# Designing a small helical binder for a peroxiredoxin

The target is a thioredoxin-dependent peroxiredoxin, an enzyme that reduces peroxides.

Target sequence: MRKLVVGDKAPDFSLPSSTGKTVTLSQFIGKNVVVFFYPMDESPVCSKEAEAFRDKYEAFKELDAVVIAISSQSIESHKSFASRHNLPFILLSDSENRVRKLYGVSTTLGIPGRVTYTIDRAGMVKHIFSSQLHPAKHAEEALSSLEKNKQAS

Starting binder, 71 residues: MENVELSEEEKREYRRRVREKMKIMTKILRKELKADPTGEAKEALPLTVAMSPEMISRNELREIIRRKLAQ

Structure prediction before any mutation:
Amino acid sequence: MRKLVVGDKAPDFSLPSSTGKTVTLSQFIGKNVVVFFYPMDESPVCSKEAEAFRDKYEAFKELDAVVIAISSQSIESHKSFASRHNLPFILLSDSENRVRKLYGVSTTLGIPGRVTYTIDRAGMVKHIFSSQLHPAKHAEEALSSLEKNKQAS
Amino acid sequence: MENVELSEEEKREYRRRVREKMKIMTKILRKELKADPTGEAKEALPLTVAMSPEMISRNELREIIRRKLAQ
């Protein structure tokens, strides 16, 4: 599978959520979607990233965007992470790293990549941001991308 | 497959690979310091480096076990 680029259709997937329900990406056609892959629950940097998306959650909602976070930890771990950090968005368990691999989010030297995809209402990738050390910038880049799309209409 | 033991030679190779990957990973991460206007990469770097040995070790061990069970 080649690496996704801006303009590609986002690959569809179905994964279990921290609420116990299965979430399928194509359920959100007609809405903007922000999908962010992060290395693991509860690491200091991952916590800062999740909190940045939480702090901007109302802005994402105003832009009709669903925020989805994906890592390989269990739904139980995700429940604890969400509760401890008051995370209002969807957390999905990719225990086999199948969806991470499908998206081409590499594991660099054993460390899972930190990558955020902004997907438009038609399911097309509009923005990709990758950084291990800039957790808050993931949310900023996603929000800025959605704001630019709104202005283009 | 519940238990797989590594030979002393396999353990030495595993440790060698972890050390080499730690050096490369640190170099890669330091590149993010070039554009750090808020200082968040400078703050995140030591935290990320502290986690790297465990994550790299777990991945290397998993790969060694998979190769061993595939034989």
């Amino acid at each position: 599978m080649r690496k996704l680029v801006v303009g590609d259709k986002a690959p569809d997937f179905s994964l279990p959520s921290s609420t116990g329900k299965t979430v399928t990406l194509s359920q959100f056609i007609g809405k903007n979607v922000v999908v962010f892959f992060y290395p693991m629950d509860e690491s200091p940097v991952c916590s800062k990233e999740a909190e940045a998306f939480r702090d901007k959650y109302e802005a994402f909602k105003e832009l009709d965007a669903v925020v989805i976070a994906i890592s390989s930890q269990s739904i139980e771990s995700h429940k604890s992470f969400a509760s401890r950090h008051n995370l209002p968005f969807i957390l999905l368990s990719d225990s086999e790293n199948r969806v991470r691999k499908l998206y081409g989010v590499s594991t660099t030297l054993g460390i899972p990549g930190r990558v955020t995809y902004t997907i438009d209402r038609a399911g097309m990738v509009k923005h990709i941001f990758s950084s291990q050390l800039h957790p808050a910038k993931h949310a900023e880049e996603a929000l800025s991308s959605l704001e630019k799309n709104k202005q283009a209409s | 497959m519940e238990n797989v033991e590594l030979s002393e030679e396999e353990k030495r190779e595993y440790r060698r690979r972890v050390r080499e990957k730690m050096k490369i990973m640190t170099k890669i991460l330091r590149k993010e310091l070039k554009a750090d206007p808020t200082g968040e990469a400078k703050e995140a770097l030591p935290l990320t480096v502290a986690m790297s040995p465990e994550m790299i070790s777990r991945n290397e061990l998993r790969e060694i076990i998979r190769r061993k069970l595939a034989q």

The site is mostly loops, and the binder's two helices meet it along the target's Met40 to Lys48, Thr108 to Pro112, and Ser131 to Lys137. Every structure and binding effect here is computed; none is measured. Each step edits the binder and is judged against the baseline, the best design so far.

## Step 1: Positions 25, 28 and 36

What happens when we change methionine 25 to tryptophan, isoleucine 28 to methionine and aspartate 36 to serine? In the first helix, Met25 rests on the target's Thr108, Leu109 and Ile111, while Ile28 grazes that patch. In the loop, Asp36 touches the target's His134.

The set is predicted to be very helpful and becomes the baseline. Trp25 also reaches the target's Gln132, Met28 settles against Thr108, and Ser36 and the unchanged Thr38 hydrogen-bond to His134. Fuller packing and these bonds probably outweigh a few contacts lost by the second helix, though no edit can be credited alone.

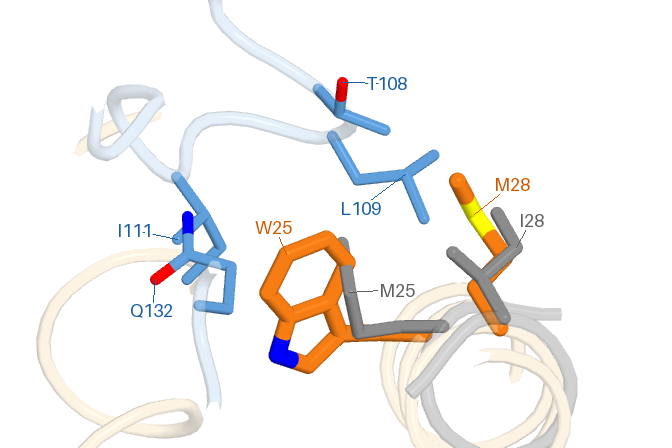
Methionine 25 to tryptophan and isoleucine 28 to methionine, old side chains gray and new ones orange, with the target's Thr108, Leu109, Ile111 and Gln132 in blue. Dashes in these pictures mark polar contacts in a single prediction; a bond that most other predictions lack is treated as absent in the text.

## Step 2: Positions 25, 36 and 45

How about tryptophan 25 to isoleucine, serine 36 to arginine and leucine 45 to arginine? Trp25 spans the target's Thr108 loop and Gln132, Ser36 bonds to His134, and Leu45, in the second helix, touches Leu133.

This is predicted to be very harmful, leaving no reliable binding arrangement. Shrinking the ring and placing charge against a leucine are both plausible causes.

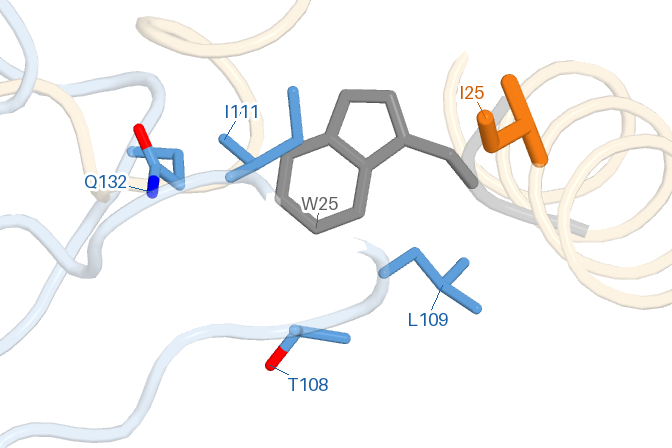
Tryptophan 25 to isoleucine, overlaid on the baseline pose near the target's Thr108, Leu109, Ile111 and Gln132.

## Step 3: Positions 21, 47 and 55

What follows from lysine 21 to glutamate, leucine 47 to valine and methionine 55 to asparagine? These touch, respectively, the target's Leu109, its Pro44 and Val45, and its Met40 and Ile111.

The edits are predicted to be severely harmful, and the binder's placement becomes uncertain. Each shortens a side chain, perhaps withdrawing nonpolar cover from the target.

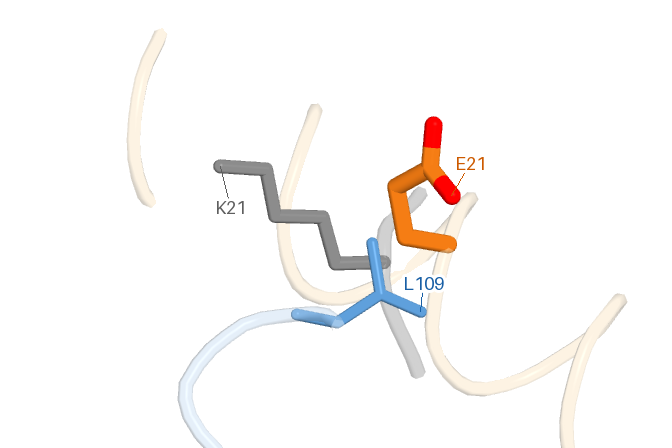
Lysine 21 to glutamate, overlaid on the baseline pose beside the target's Leu109.

## Step 4: Positions 44, 45 and 55

Suppose we try alanine 44 to leucine, leucine 45 to isoleucine and methionine 55 to leucine? The first two meet the target's Leu133, and Met55 meets Met40 and Ile111.

Though all are nonpolar, the swaps are predicted to be very harmful, with no dependable complex. Shape may matter here: leucine could overfill alanine's space, and new branching could disturb the fit.

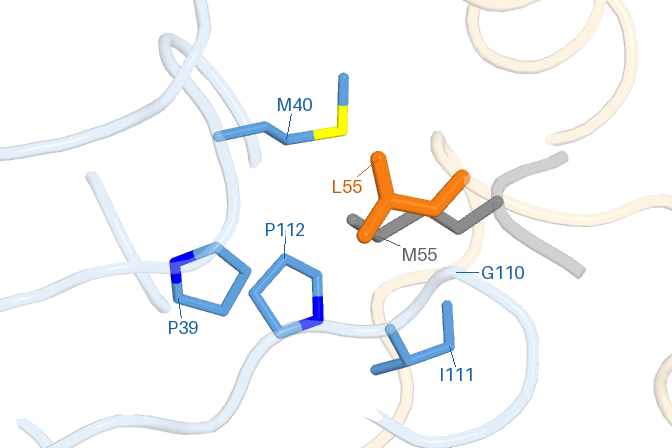
Methionine 55 to leucine near the target's Pro39, Met40, Ile111 and Pro112.

## Step 5: Positions 48, 52, 59 and 61

What of threonine 48 to glutamine, serine 52 to glycine, asparagine 59 to serine and leucine 61 to arginine? Thr48 brushes the target's Val45, Gln132 and Leu133, Ser52 brushes Ile111, and Asn59 touches Gly110. Leu61 has no lasting partner.

The combination is predicted to be harmless but no gain, so the baseline stays. Gln48 packs against the target's Val45 and Leu133 and hydrogen-bonds to Arg114 and Gln132. Looser contact at binder positions 25 and 59 may offset that.

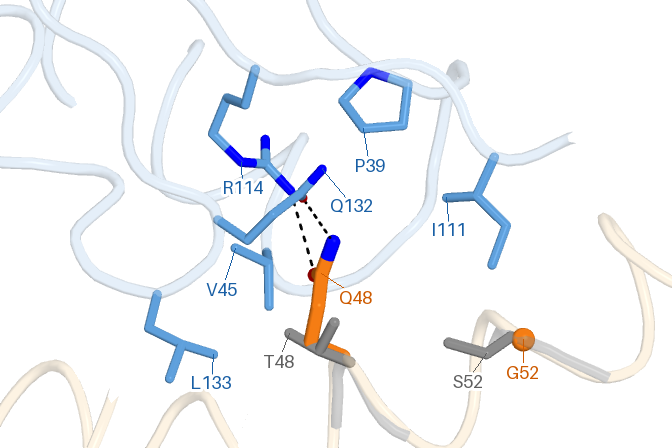
Threonine 48 to glutamine and serine 52 to glycine, with the target's Val45, Ile111, Arg114, Gln132 and Leu133.

## Step 6: Positions 38, 40, 48 and 55

How does the binder take threonine 38 to histidine, glutamate 40 to tryptophan, threonine 48 to tyrosine and methionine 55 to serine? Thr38 bonds to the target's His134 and Glu40 to the Ala136 backbone. Thr48 skims Leu133, and Met55 covers Met40 and Ile111.

The result is predicted to be very harmful, and no convincing pose emerges. The rings may crowd the interface while serine leaves a gap.

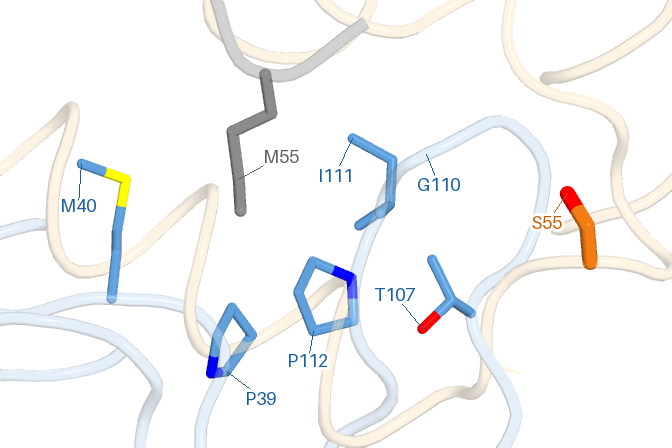
Methionine 55 to serine, overlaid on the baseline pose near the target's Met40, Ile111 and Pro112.

## Step 7: Positions 12, 28 and 47

Where do arginine 12 to glutamate, methionine 28 to phenylalanine and leucine 47 to glutamate lead? Arg12 makes no regular contact, Met28 lies on the target's Thr108, and Leu47 on Pro44 and Val45.

Together they are predicted to be strongly harmful, with the docking unresolved. A rigid ring may fit worse than flexible methionine, or charge may sit poorly on the nonpolar patch.

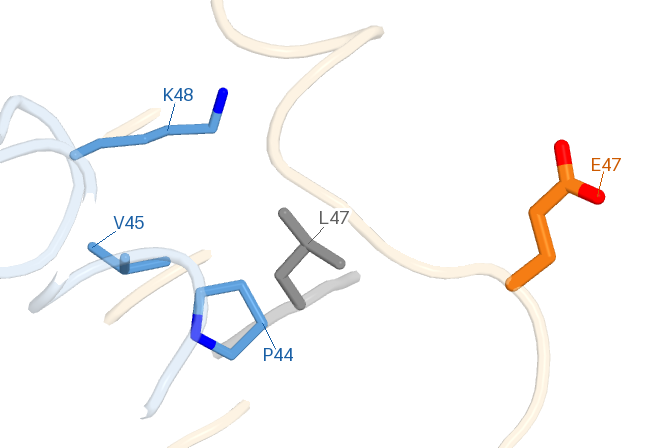
Leucine 47 to glutamate, overlaid on the baseline pose by the target's Pro44, Val45 and Lys48.

## Step 8: Positions 32, 33, 41 and 59

What comes of glutamate 32 to threonine, leucine 33 to isoleucine, alanine 41 to methionine and asparagine 59 to glutamine? Glu32 hydrogen-bonds to the target's Ser131 and the backbone of Gln132 and Leu133. Leu33 grazes Leu133, Ala41 sits against Leu133 and His134, and Asn59 meets Gly110.

This set is predicted to be very harmful, yielding no trustworthy pose. Threonine is probably too short for glutamate's bonds, and methionine may lack room.

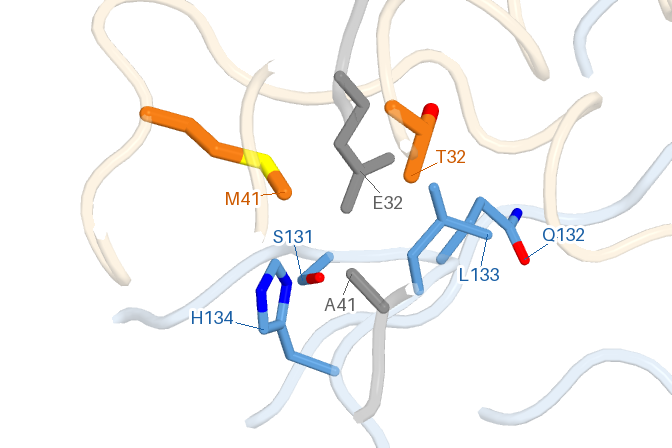
Glutamate 32 to threonine and alanine 41 to methionine, overlaid on the baseline pose along the target's Ser131 to His134.

## Step 9: Positions 29, 40 and 45

And leucine 29 to lysine, glutamate 40 to tryptophan and leucine 45 to aspartate? Both leucines flank the target's Leu133, while Glu40 lies along His134 to Ala136.

The trio is predicted to be severely harmful, and the binder finds no clear seat. Burying charges around the target's leucine would be costly, and tryptophan cannot accept glutamate's hydrogen bond.

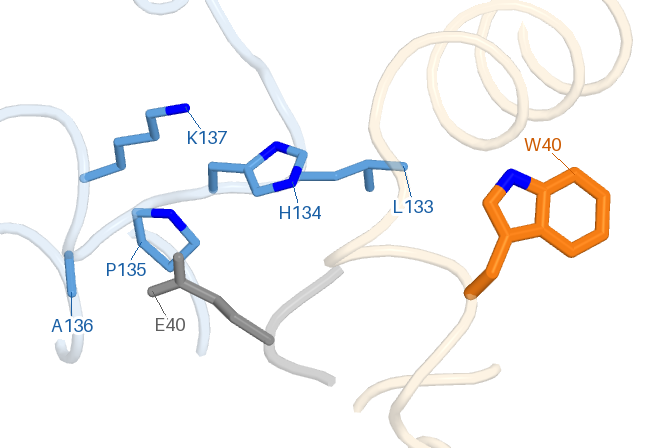
Glutamate 40 to tryptophan, overlaid on the baseline pose beside the target's His134, Pro135 and Ala136.

## Step 10: Positions 25, 29, 38 and 56

What would you expect from tryptophan 25 to tyrosine, leucine 29 to arginine, threonine 38 to isoleucine and isoleucine 56 to valine? Trp25 and Ile56 share the target's Ile111, Leu29 touches Gln132 and Leu133, and Thr38 bonds to His134.

The change is predicted to be very harmful, with no credible arrangement. Charge beside the target's Leu133, a missing hydroxyl at binder position 38 and smaller packing groups could all contribute.

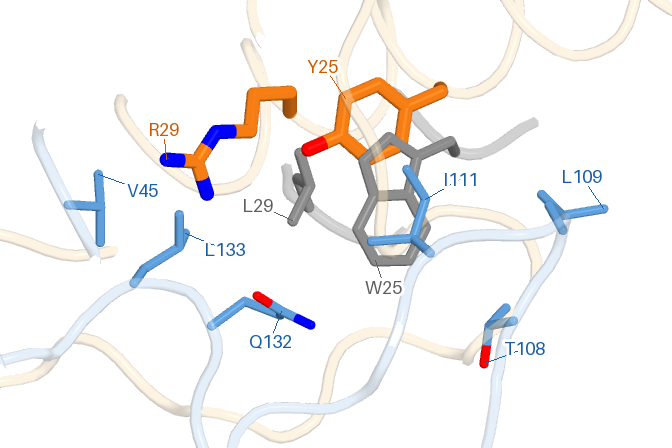
Tryptophan 25 to tyrosine and leucine 29 to arginine, overlaid on the baseline pose near the target's Leu109, Ile111, Gln132 and Leu133.

## Step 11: Positions 32, 45 and 48

How do glutamate 32 to leucine, leucine 45 to proline and threonine 48 to valine fare? Glu32 bonds along the target's Ser131 to Leu133; Leu45 touches Leu133, as does Thr48 lightly.

They are predicted to be strongly harmful, leaving the pose in doubt. Leucine cannot replace glutamate's bonds, and proline probably disrupts the second helix.

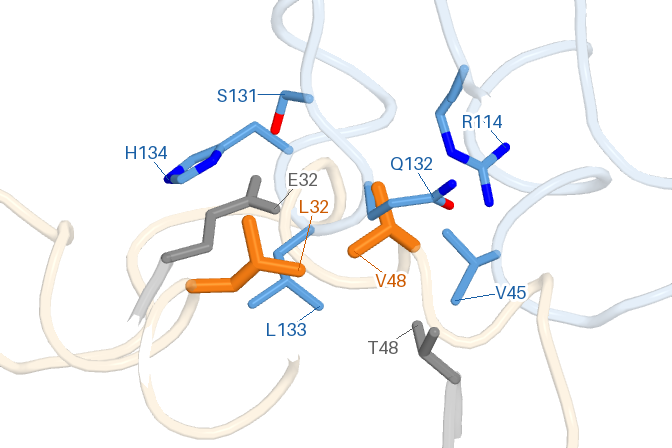
Glutamate 32 to leucine and threonine 48 to valine, overlaid on the baseline pose near the target's Val45 and Ser131 to His134.

## Step 12: Positions 32, 36 and 45

What about glutamate 32 to valine, serine 36 to aspartate and leucine 45 to tyrosine? The old residues grip the target's Ser131 to His134 stretch, the first two through hydrogen bonds.

This too is predicted to be very harmful, without a reliable complex. Aspartate was present at the start, so the lost glutamate bonds and bulky tyrosine seem likelier causes.

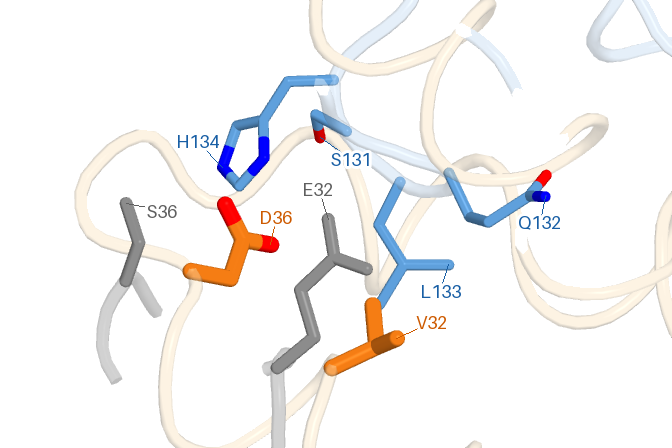
Glutamate 32 to valine and serine 36 to aspartate, overlaid on the baseline pose along the target's Ser131 to His134.

## Step 13: Positions 48, 52, 53 and 59

What do threonine 48 to alanine, serine 52 to glycine, proline 53 to arginine and asparagine 59 to serine bring? Thr48 and Ser52 only skim the target, Pro53 has no steady partner, and Asn59 touches the target's Gly110.

The set is predicted to be helpful and becomes the baseline. The new residues make little contact. The binder's Glu54 gains the target's Met40, while Trp25 and Leu47 lose some packing. Contacts hardly explain the gain; replacing proline with arginine and threonine with alanine may steady the second helix.

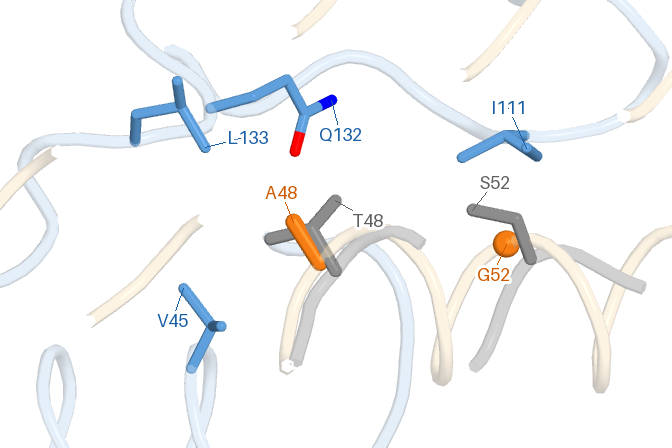
Threonine 48 to alanine and serine 52 to glycine, with the target's Val45, Ile111, Gln132 and Leu133.

## Step 14: Positions 14, 47 and 54

Where do tyrosine 14 to histidine, leucine 47 to glutamine and glutamate 54 to arginine take us? Tyr14 holds no target contact, Leu47 touches the target's Pro44, and Glu54 touches Met40.

These are predicted to be harmless, and the baseline stands. Both contacts persist, Gln47 hydrogen-bonds to the target's Lys48, and the binder's Glu43 forms a salt bridge with it. Long polar side chains can apparently supply this packing too.

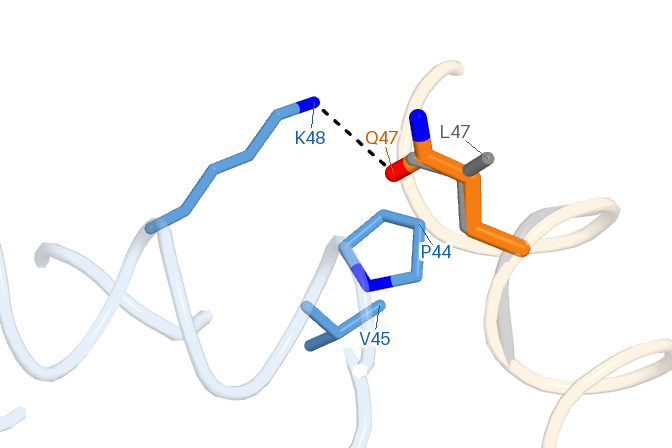
Leucine 47 to glutamine beside the target's Pro44, Val45 and Lys48.

## Step 15: Positions 11, 45 and 54

What results from lysine 11 to arginine, leucine 45 to phenylalanine and glutamate 54 to glutamine? Lys11 has no regular partner, Leu45 meets the target's Leu133, and Glu54 meets Met40.

The edits are predicted to be very harmful. The binder adopts a different pose, with Phe45 on the target's Leu109 and Gln54 disengaged. The ring may not fit where leucine did.

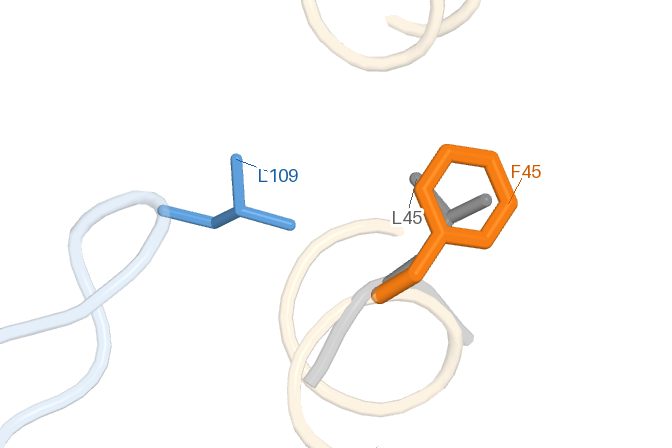
Leucine 45 to phenylalanine near the target's Leu109, with the old binder overlaid on the new pose.

## Step 16: Positions 28, 29, 33 and 52

How about methionine 28 to arginine, leucine 29 to valine, leucine 33 to methionine and glycine 52 to threonine? Met28 touches the target's Thr108, and Leu29 touches Gln132 and Leu133. Leu33 grazes Leu133, and Gly52 grazes Ile111.

The group is predicted to be strongly harmful. Val29 keeps its partners, Met33 and Thr52 pack more closely, and polar contacts appear at the target's His134 and Lys48. However, Arg28 leaves the target's Thr108 and Glu54 leaves Met40. Those losses may matter, but contacts do not readily explain so large a drop.

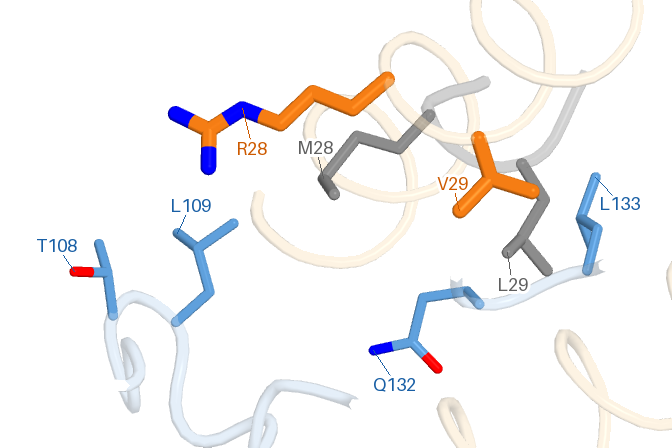
Leucine 29 to valine and methionine 28 to arginine, with the target's Thr108, Leu109, Gln132 and Leu133.

## Step 17: Positions 28, 36, 43 and 54

What if we combine methionine 28 to valine, serine 36 to arginine, glutamate 43 to lysine and glutamate 54 to arginine? In order, the old residues touch the target's Thr108, bond to His134, brush Lys48 and touch Met40.

The outcome is predicted to be very harmful, with no settled placement. Arg54 was tolerated in step 14, which points toward shorter reach at 28, bulk at 36, or repulsion from the target's Lys48.

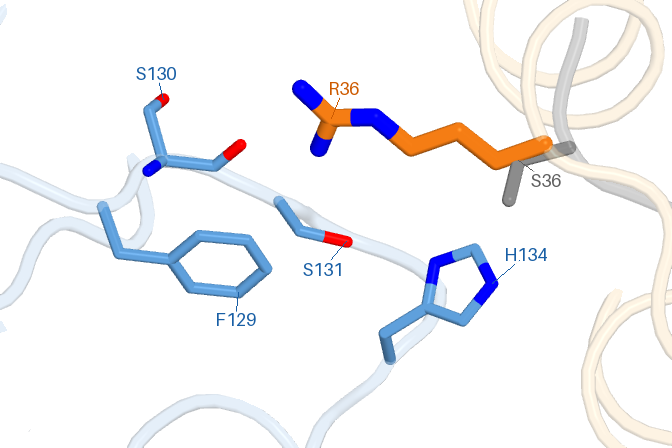
Serine 36 to arginine, overlaid on the baseline pose near the target's Phe129, Ser130, Ser131 and His134.

## Step 18: Positions 1, 11 and 12

What is the effect of methionine 1 to asparagine, lysine 11 to arginine and arginine 12 to alanine? None of these residues, near the binder's N-terminus, steadily touches the target.

The edits are predicted to be harmless, and the baseline is unchanged. The replacements also stay off the interface, which probably explains the indifference.

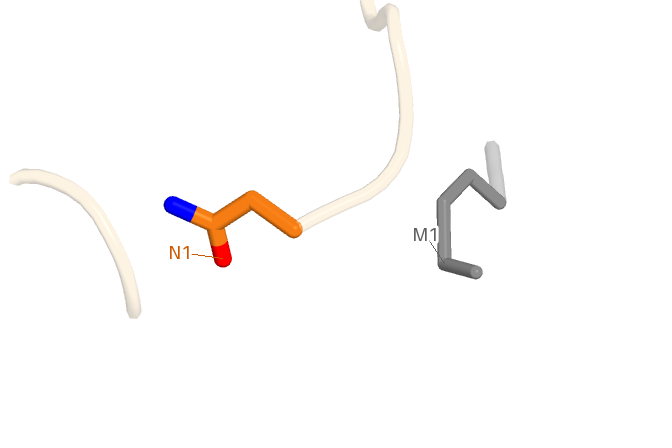
Methionine 1 to asparagine, with the old binder overlaid on the new pose and no target residue close enough to draw.

## What the target wants

The best design comes from step 13 and also carries the edits of step 1. It is predicted to be far better than the start, with a confidently modelled interface.

Final sequence: MENVELSEEEKREYRRRVREKMKIWTKMLRKELKASPTGEAKEALPLAVAMGREMISRSELREIIRRKLAQ

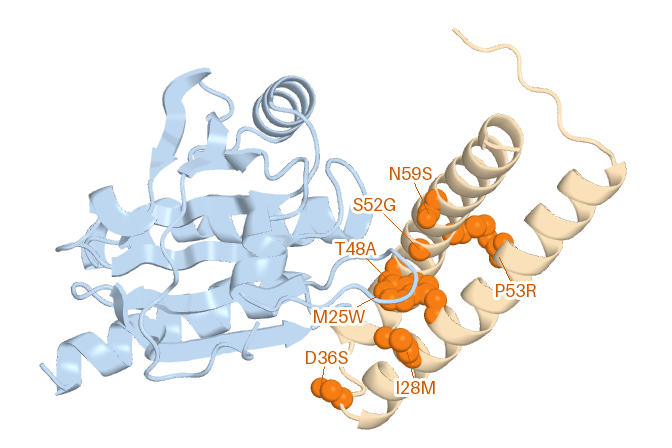
The final complex, target pale blue and binder pale orange, with side chains that differ from the start as orange spheres.

Since edits always came in groups, preferences at single positions are inferences. The predictions favor a close nonpolar fit around the target's Leu133, with binder leucines at 29 and 45 and alanines at 41 and 44. They favor hydrogen bonding beside it: Glu32 to the target's Ser131 and nearby backbone, the small hydroxyls of Ser36 and Thr38 to His134, and Glu40 to the Ala136 backbone.

Over the target's Thr108 to Pro112, the favored cover is the binder's broad Trp25 and flexible Met28, supported by Lys21, Ile24 and Ile56. The binder's Met51 and Met55 supply long nonpolar side chains to the target's Pro39 and Met40. Positions 47 and 54 tolerate some long polar replacements, and 48 accepts alanine or glutamine.

The predictions argue against placing charge or extra bulk around the target's Leu133, removing the binder's carboxylate at 32, shrinking its residues at 25 or 55, and putting proline at 45.